Tuning a minibinder against bacterial acyl carrier protein

We start with a helical minibinder of 94 residues, resting against bacterial acyl carrier protein, the small protein that carries growing chains during fatty acid synthesis. Every structure and binding effect here, however believable, comes from computation and has not been measured.

The target sequence: MTNLTRDDVLQTVRRLIVEVVGDDLDMTGPIELATSFGRDLELESIEFVALAEKLQQHYGDAVDFTAWLADKDLDEIIALTVGDLVEYIAACRS

The starting design: SPPRGLSLEALMEVYEEVAEIFGEDDERFEAFLEELAREAPELREAVEAFRRAAEKRPGRSAIDYFGQFLIFASRYLPADELFRRVREVAREFR

Backbone model:
Amino acid sequence: MTNLTRDDVLQTVRRLIVEVVGDDLDMTGPIELATSFGRDLELESIEFVALAEKLQQHYGDAVDFTAWLADKDLDEIIALTVGDLVEYIAACRS
Amino acid sequence: SPPRGLSLEALMEVYEEVAEIFGEDDERFEAFLEELAREAPELREAVEAFRRAAEKRPGRSAIDYFGQFLIFASRYLPADELFRRVREVAREFR
């Protein structure tokens, strides 16, 4: 269950990142679990928050991104990876 | 069930206002952070964490992480009060 769920979530996260960032992704490599939103994708705060909003709308009440992120240290929030996000969503859906 | 915590839509509005006021003027933005910590002592720890995080990431303006700061800071003040204080202080610099 978790591997199929994680693959489905990863594909959704990839799609929504493309929607937020658009053409700027041509300057980055493939989006993988280890990809950092800040270091690798270089998202500005507005882009990061927009991504979180899109994911919140997509998954509805199954997730609460603001509560999840608010429990993290600031450095952890800034250093967040695609994998961190996928694991959280997958855990909420199981 | 309790209502969802921090509104990401409201956070985006606050971030956009702060970004409009300060642009990439790091000196004025630092003065704003100091005033925010003075006016809202509950946020002093969050402001200090933010400064430390920005120091670790030279080459990017601290305002690029302000959205993450707002998420983190919501542990210290309810979101509505946090946003009100941030807006009030930022508007003093307009």
């Amino acid at each position: 269950m978790t591997n199929l769920t994680r693959d489905d979530v990863l594909q959704t996260v990839r799609r929504l990142i493309v929607e937020v960032v658009g053409d700027d992704l041509d300057m980055t490599g493939p989006i993988e679990l280890a990809t950092s939103f800040g270091r690798d994708l270089e998202l500005e705060s507005i882009e990061f928050v927009a991504l979180a909003e899109k994911l919140q709308q997509h998954y509805g009440d199954a997730v609460d991104f603001t509560a999840w992120l608010a429990d993290k240290d600031l450095d952890e929030i800034i250093a967040l990876t695609v994998g961190d996000l996928v694991e959280y969503i997958a855990a909420c859906r199981s | 069930s309790p209502p969802r915590g921090l509104s990401l839509e409201a956070l985006m509005e606050v971030y956009e206002e702060v970004a409009e006021i300060f642009g990439e003027d790091d000196e004025r933005f630092e003065a704003f952070l100091e005033e925010l910590a003075r006016e809202a002592p509950e946020l002093r720890e969050a402001v200090e964490a933010f400064r430390r995080a920005a120091e670790k990431r030279p080459g990017r303006s601290a305002i690029d992480y302000f959205g993450q700061f707002l998420i983190f800071a919501s542990r210290y003040l309810p979101a509505d009060e946090l946003f009100r204080r941030v807006r009030e202080v930022a508007r003093e610099f307009r």

The binder's first helix lays Leu8, Leu11, Met12 and Tyr15 along the target helix that carries Ser45, Ile46 and Val49. Its fourth helix takes the middle of the site, offering backbone hydrogen bonds to target Ser45 and setting Gln68 against target Phe48, Ile77 and Ile78. To one side, binder Phe50 and Phe72 meet target Leu74, while binder Lys56 and Arg57 form salt bridges with target Asp75. Each trial mutates the best design so far and is compared with it.

1. Met12Gln leaves predicted binding about the same. The methionine, in the binder's first helix, lies against target Ile46, Val49 and Ala50, whereas the more polar glutamine keeps only Val49. Binder Arg75 also loses its hydrogen bond to the backbone of target Asp71. These contacts seem dispensable, but nothing is gained, so Met12 stays.

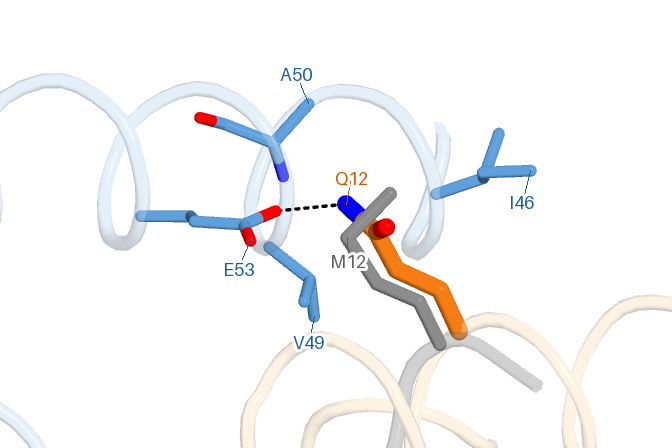
Met12Gln beside target Ile46, Val49, Ala50 and Glu53, with the old side chain in gray, the new one in orange and target residues in blue. The close-ups each come from a single predicted structure, whose polar contacts are dashed; the text counts only contacts that most of the models share.

2. Tyr15His is predicted to strengthen binding. Both rings reach from the first helix to target Ser45 and Ile46, but the smaller histidine also hydrogen bonds to Ser45. That bond may outweigh the losses nearby, where binder Glu16 leaves Ile46 and binder Asp64 gives up a backbone hydrogen bond to Ser45. We carry His15 forward.

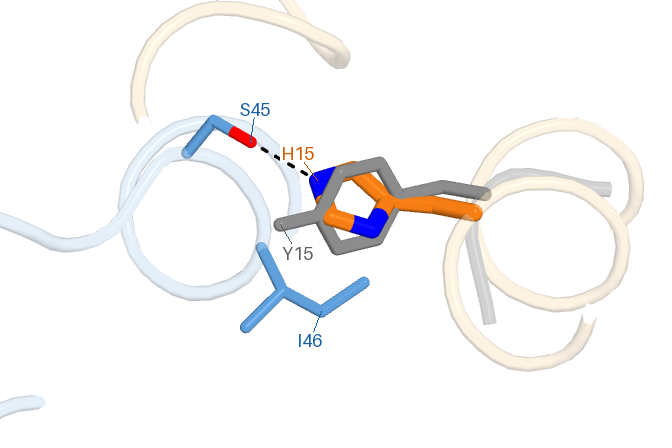
Tyr15His next to target Ser45 and Ile46.

3. With Lys56Tyr/Phe72Leu, predicted binding is far weaker. Beforehand, Lys56 in the third helix pairs with target Asp75, and Phe72 in the fourth rests on target Asp73, Leu74 and Ile77. The mutant cannot be placed reliably on the target, so we have no new contacts to read. Removing the positive charge could hurt, as could shrinking the hydrophobic side chain, but we cannot separate the two. Neither mutation is kept.

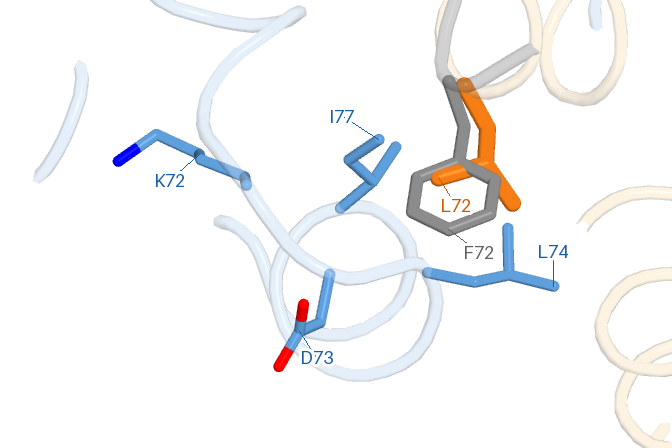
Phe72Leu with target Lys72, Asp73, Leu74 and Ile77.

4. Gln68Tyr gives higher predicted affinity. The glutamine in the fourth helix faces a hydrophobic patch made of target Phe48, Ile77 and Ile78. Tyrosine keeps those contacts and also packs against target Ser45, and its ring probably suits this patch better than a polar amide does. Binder Asp64 regains its backbone hydrogen bond to Ser45, though it now touches the similarly charged target Glu44. Binder His15 lets go of Ser45, so its hydrogen bond appears unnecessary in this setting. Tyr68 joins the best design so far.

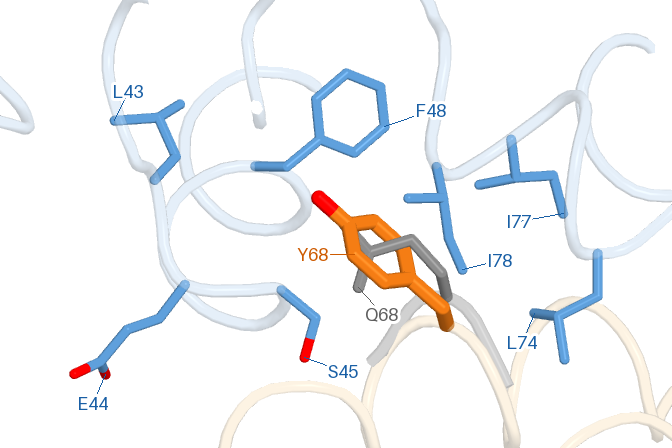
Gln68Tyr among target residues including Ser45, Phe48, Ile77 and Ile78.

5. Leu6Gln/Gly67Ala makes predicted binding stronger. In the first helix, Leu6 touches target Thr66, while its replacement finds no lasting partner. In the fourth, alanine preserves the glycine's backbone hydrogen bond to target Ser45 and adds packing against Ser45 and Ile46. Binder Phe66 also gains a backbone hydrogen bond to Ser45, and binder Lys56 settles against target Asp75, although binder Leu8 leaves Thr66. The new methyl group may fill a small gap and steady the helix, but this trial alone cannot assign the credit. Both mutations go forward.

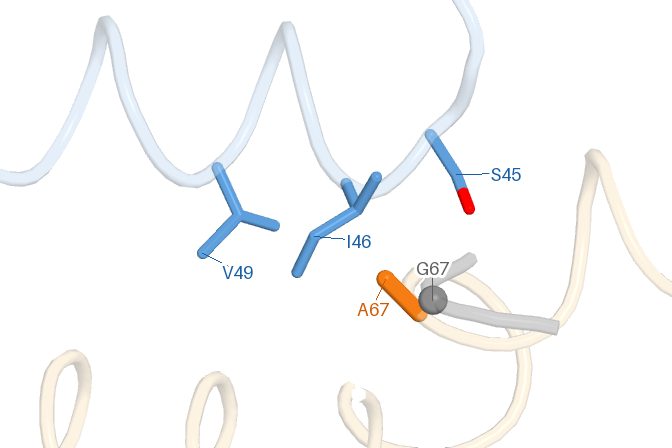
Gly67Ala alongside target Ser45, Ile46 and Val49.

6. Phe72Tyr makes no appreciable difference to predicted binding. Either ring lies against target Asp73 and Leu74, and the added hydroxyl picks up no hydrogen bond to the target. There seems to be room for it but no use for it, and we keep Phe72.

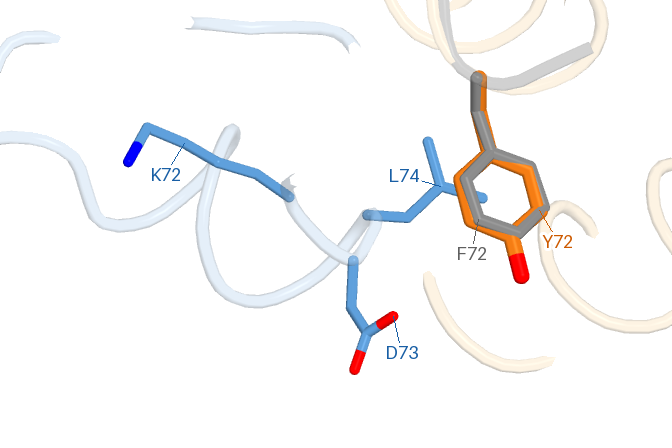
Phe72Tyr near target Lys72, Asp73 and Leu74.

7. After Arg4Gly, predicted affinity is essentially unchanged. Near the binder's amino terminus, the arginine touches target Gln56, forms a salt bridge with target Asp64 and hydrogen bonds to the backbone of target Asp61. Glycine does none of this. Perhaps those interactions only just repay the cost of ordering a flexible side chain and taking it out of water. Arg4 remains.

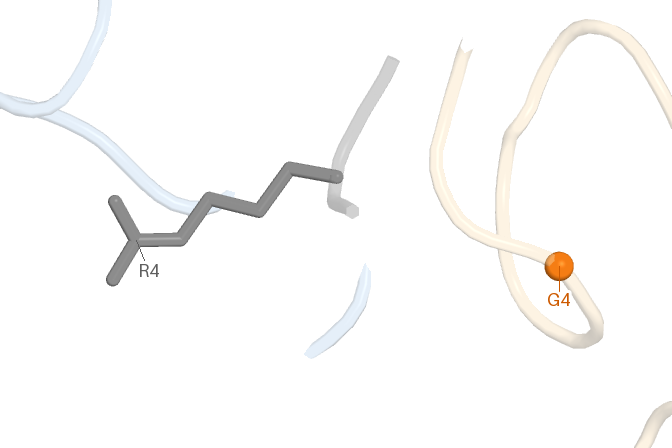
Arg4Gly, with the old binder laid onto the new pose and no target residue close enough to draw.

8. Arg94Gln leaves predicted binding where it is. This is the binder's last residue, in a loop, and neither side chain holds a contact with the target. Its charge presumably matters little to the interface, and the mutation is set aside.

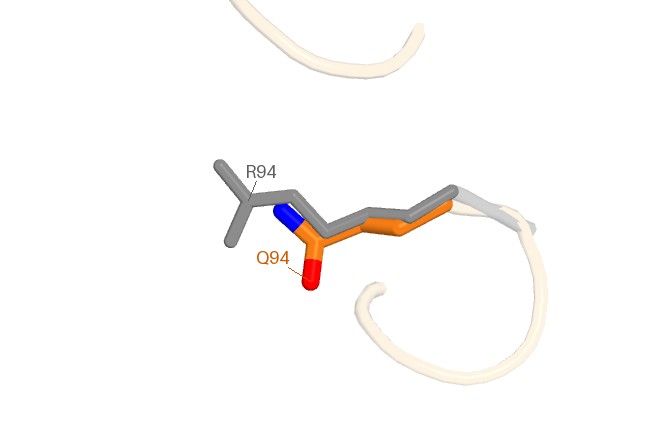
Arg94Gln, with no target residue near enough to be shown.

9. Arg4Ala has little effect on predicted affinity. Alanine still touches target Gln56 and Asp64, but the arginine's salt bridge and hydrogen bond disappear, as does the packing of binder Lys56 against target Asp75. Taken with the glycine result, this suggests that position 4 contributes little, however well connected it looks. We stay with arginine.

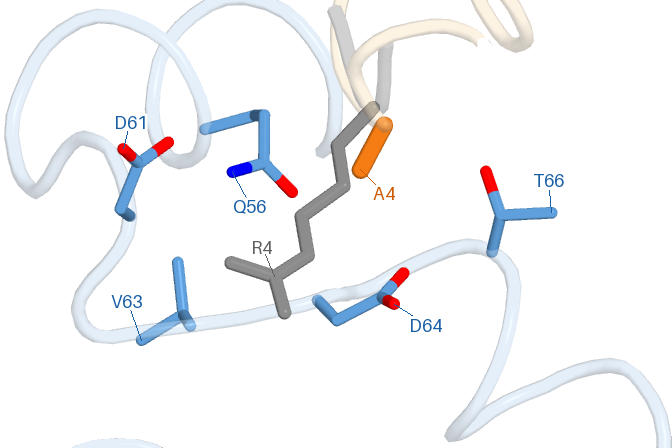
Arg4Ala with target Gln56, Asp61, Val63, Asp64 and Thr66.

10. Tyr68Leu is predicted to weaken binding greatly. Leucine still meets target Ser45, Ile77 and Ile78, but no longer reaches Phe48. Elsewhere, binder Phe66 loses its backbone hydrogen bond to Ser45, and binder Lys56 and Asp64 lose some packing, while binder Glu9 gains a hydrogen bond to target Gln57. Being hydrophobic is apparently not enough here: the position seems to need the reach and flat face of an aromatic ring. Tyr68 is retained.

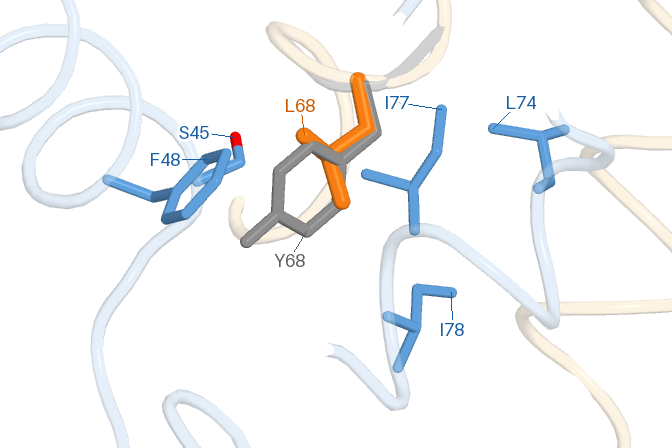
Tyr68Leu amid target Ser45, Phe48, Leu74, Ile77 and Ile78.

11. With Phe50His, predicted binding holds steady. The phenylalanine in the third helix rests on target Leu74, which histidine only grazes. Binder Lys56 loses its packing against target Asp75, but binder Tyr68 now touches Leu74 and may offer some compensation. The best design so far keeps Phe50.

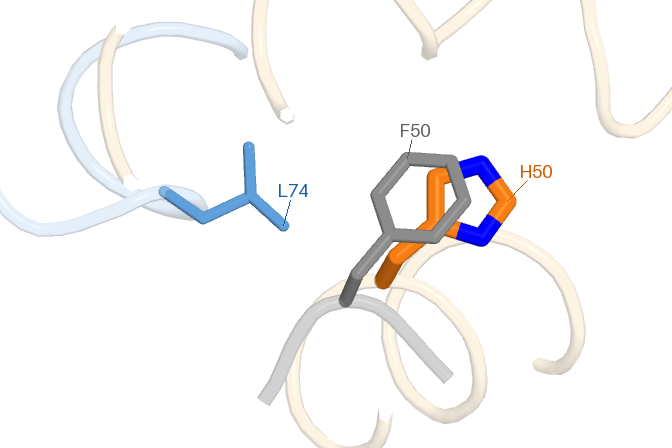
Phe50His beside target Leu74.

12. Tyr68Phe gives much the same predicted affinity. Like tyrosine, phenylalanine contacts target Ser45, Phe48, Ile77 and Ile78. Set beside glutamine and leucine, this points to the aromatic ring as the useful feature and the hydroxyl as optional. We continue with Tyr68.

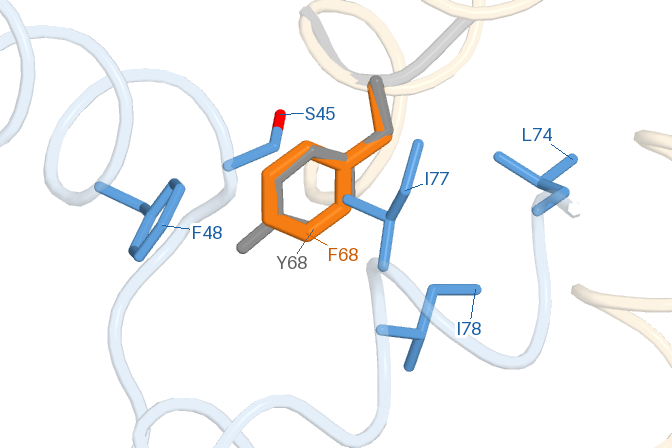
Tyr68Phe with target Ser45, Phe48, Leu74, Ile77 and Ile78.

13. Leu8Tyr is predicted neither to strengthen nor to weaken binding noticeably. Tyrosine keeps this first-helix position's contacts with target Val49, Ala52 and Glu53, and extends to Gln56. Binder Glu9 parts from the like charge of Glu53, and binder Arg60 gains a hydrogen bond to the backbone of target Gly38. These changes look helpful, so the contacts do not explain the flat result. Leu8 stays.

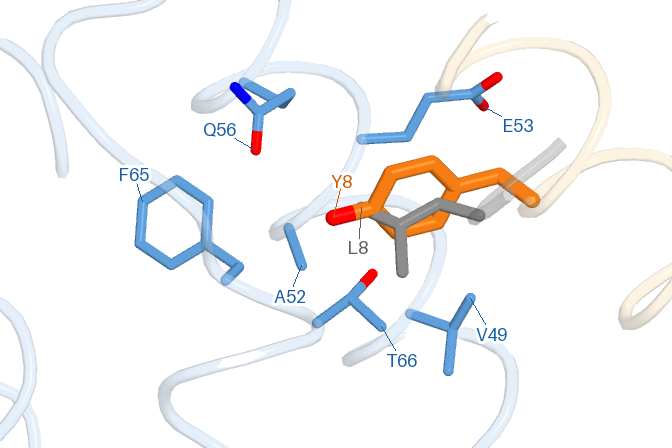
Leu8Tyr among target residues including Val49, Ala52, Glu53 and Gln56.

14. Phe50Met leaves predicted affinity level. Methionine makes only glancing contact with target Leu74, where the ring sat more fully, and binder Lys56 again loses its packing against target Asp75. Since both a polar ring and a flexible nonpolar chain are tolerated, close packing from position 50 seems optional. The mutation is not kept.

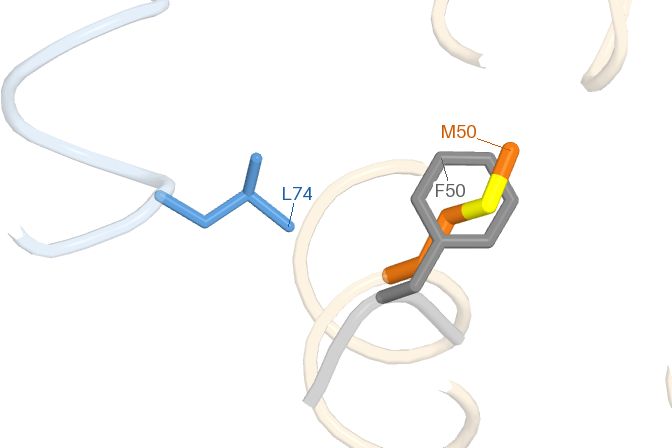
Phe50Met next to target Leu74.

15. For Leu11Ile, predicted binding is about as strong as before. Both isomers reach from the first helix to target Val49, although binder Ala67 loses touch with target Ile46. This hydrophobic contact appears to accept either branching pattern, and Leu11 remains.

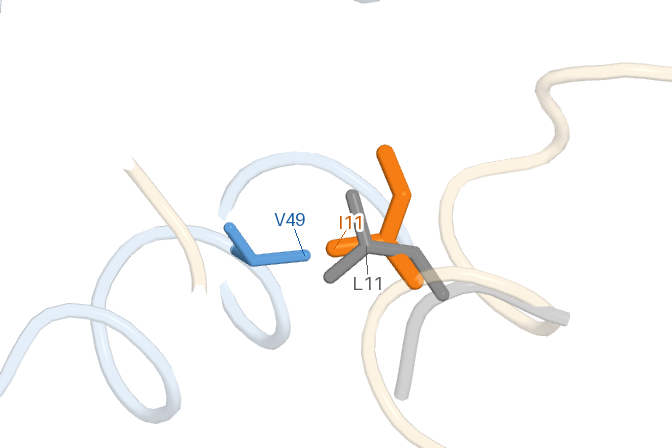
Leu11Ile alongside target Val49.

16. Ser7Leu brings no real change in predicted affinity. The serine in the first helix just brushes target Thr66, and the larger leucine packs against it. The extra contact may be too peripheral to matter, and we keep Ser7.

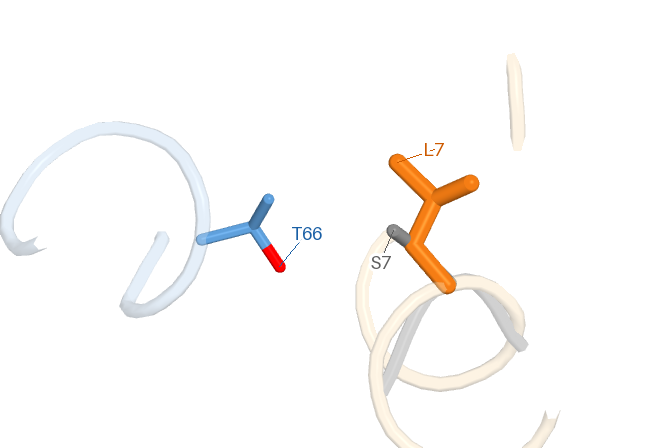
Ser7Leu near target Thr66.

17. With Ala67Gly, predicted affinity is lower. Glycine retains the backbone hydrogen bond to target Ser45 but loses the packing against Ser45 and Ile46. Binder Phe66 loses its own backbone bond to Ser45 and binder Lys56 its packing against target Asp75, while binder Ile71 picks up target Ile77. Because Gln6 is still present, this reversal isolates the alanine and supports the idea that its methyl group helps seat the fourth helix. Ala67 stays.

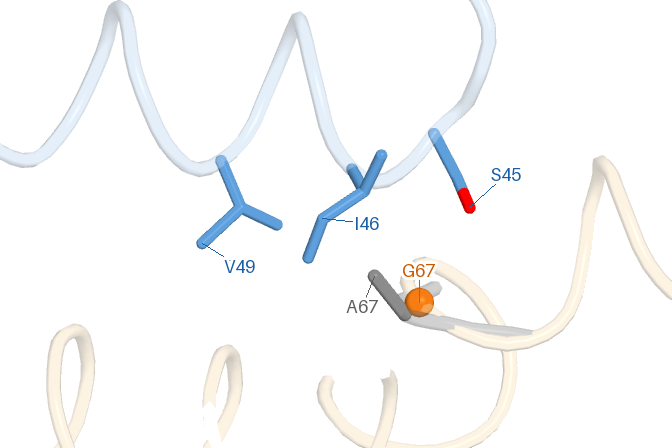
Ala67Gly beside target Ser45, Ile46 and Val49.

18. Ser7Ala is neutral for predicted binding. Alanine, like serine, scarcely reaches target Thr66. With leucine also making no difference, position 7 seems insensitive to these changes in size and polarity, and the serine is left in place.

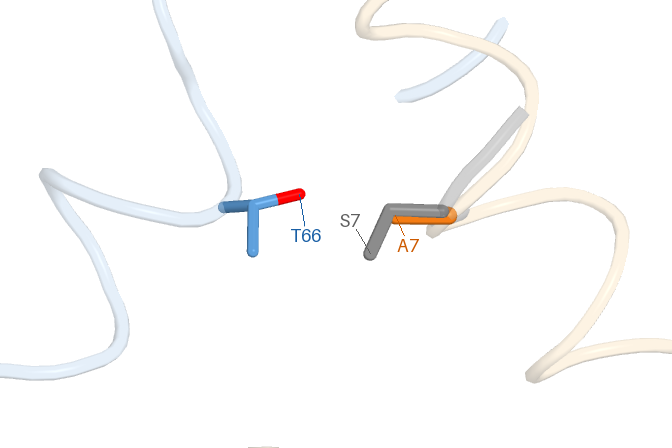
Ser7Ala with target Thr66.

The best design overall is the one from trial 5, carrying Leu6Gln/Tyr15His/Gly67Ala/Gln68Tyr. Its predicted binding is far stronger than that of the starting design, and its interface is modelled with confidence.

The final sequence: SPPRGQSLEALMEVHEEVAEIFGEDDERFEAFLEELAREAPELREAVEAFRRAAEKRPGRSAIDYFAYFLIFASRYLPADELFRRVREVAREFR

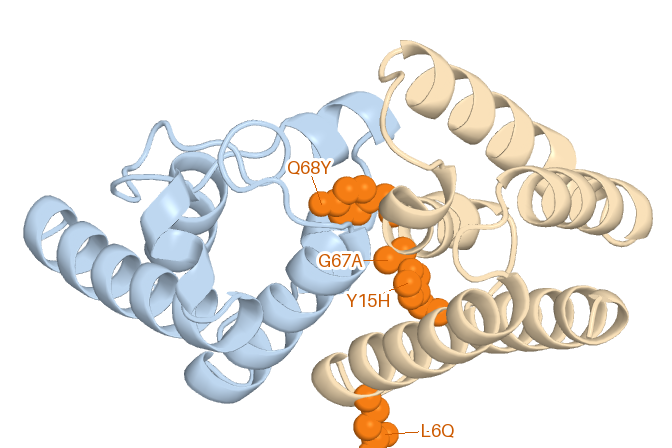
The whole final complex, with the target in pale blue, the binder in pale orange and the side chains that differ from the start as orange spheres.

So what does this target want from a binder? The predictions favor a fourth helix seated closely on target Ser45 through backbone hydrogen bonds. At binder position 68 they favor an aromatic ring, tyrosine or phenylalanine, that spans target Phe48, Ile77 and Ile78. At position 67 they prefer alanine to glycine against target Ser45 and Ile46, and at position 15, beside Ile46, histidine to tyrosine. Binder Gln6 comes along with no separate evidence of benefit.

Around that center, the hydrophobic side chains tried at binder positions 8 and 11 serve about equally against target Val49, and positions 4, 7, 50 and 94 tolerate every replacement tested. The predictions argue against leucine or glutamine at 68 and glycine at 67. They also warn against giving up the lysine at 56, which pairs with target Asp75, together with the aromatic ring at 72, which lies against target Leu74.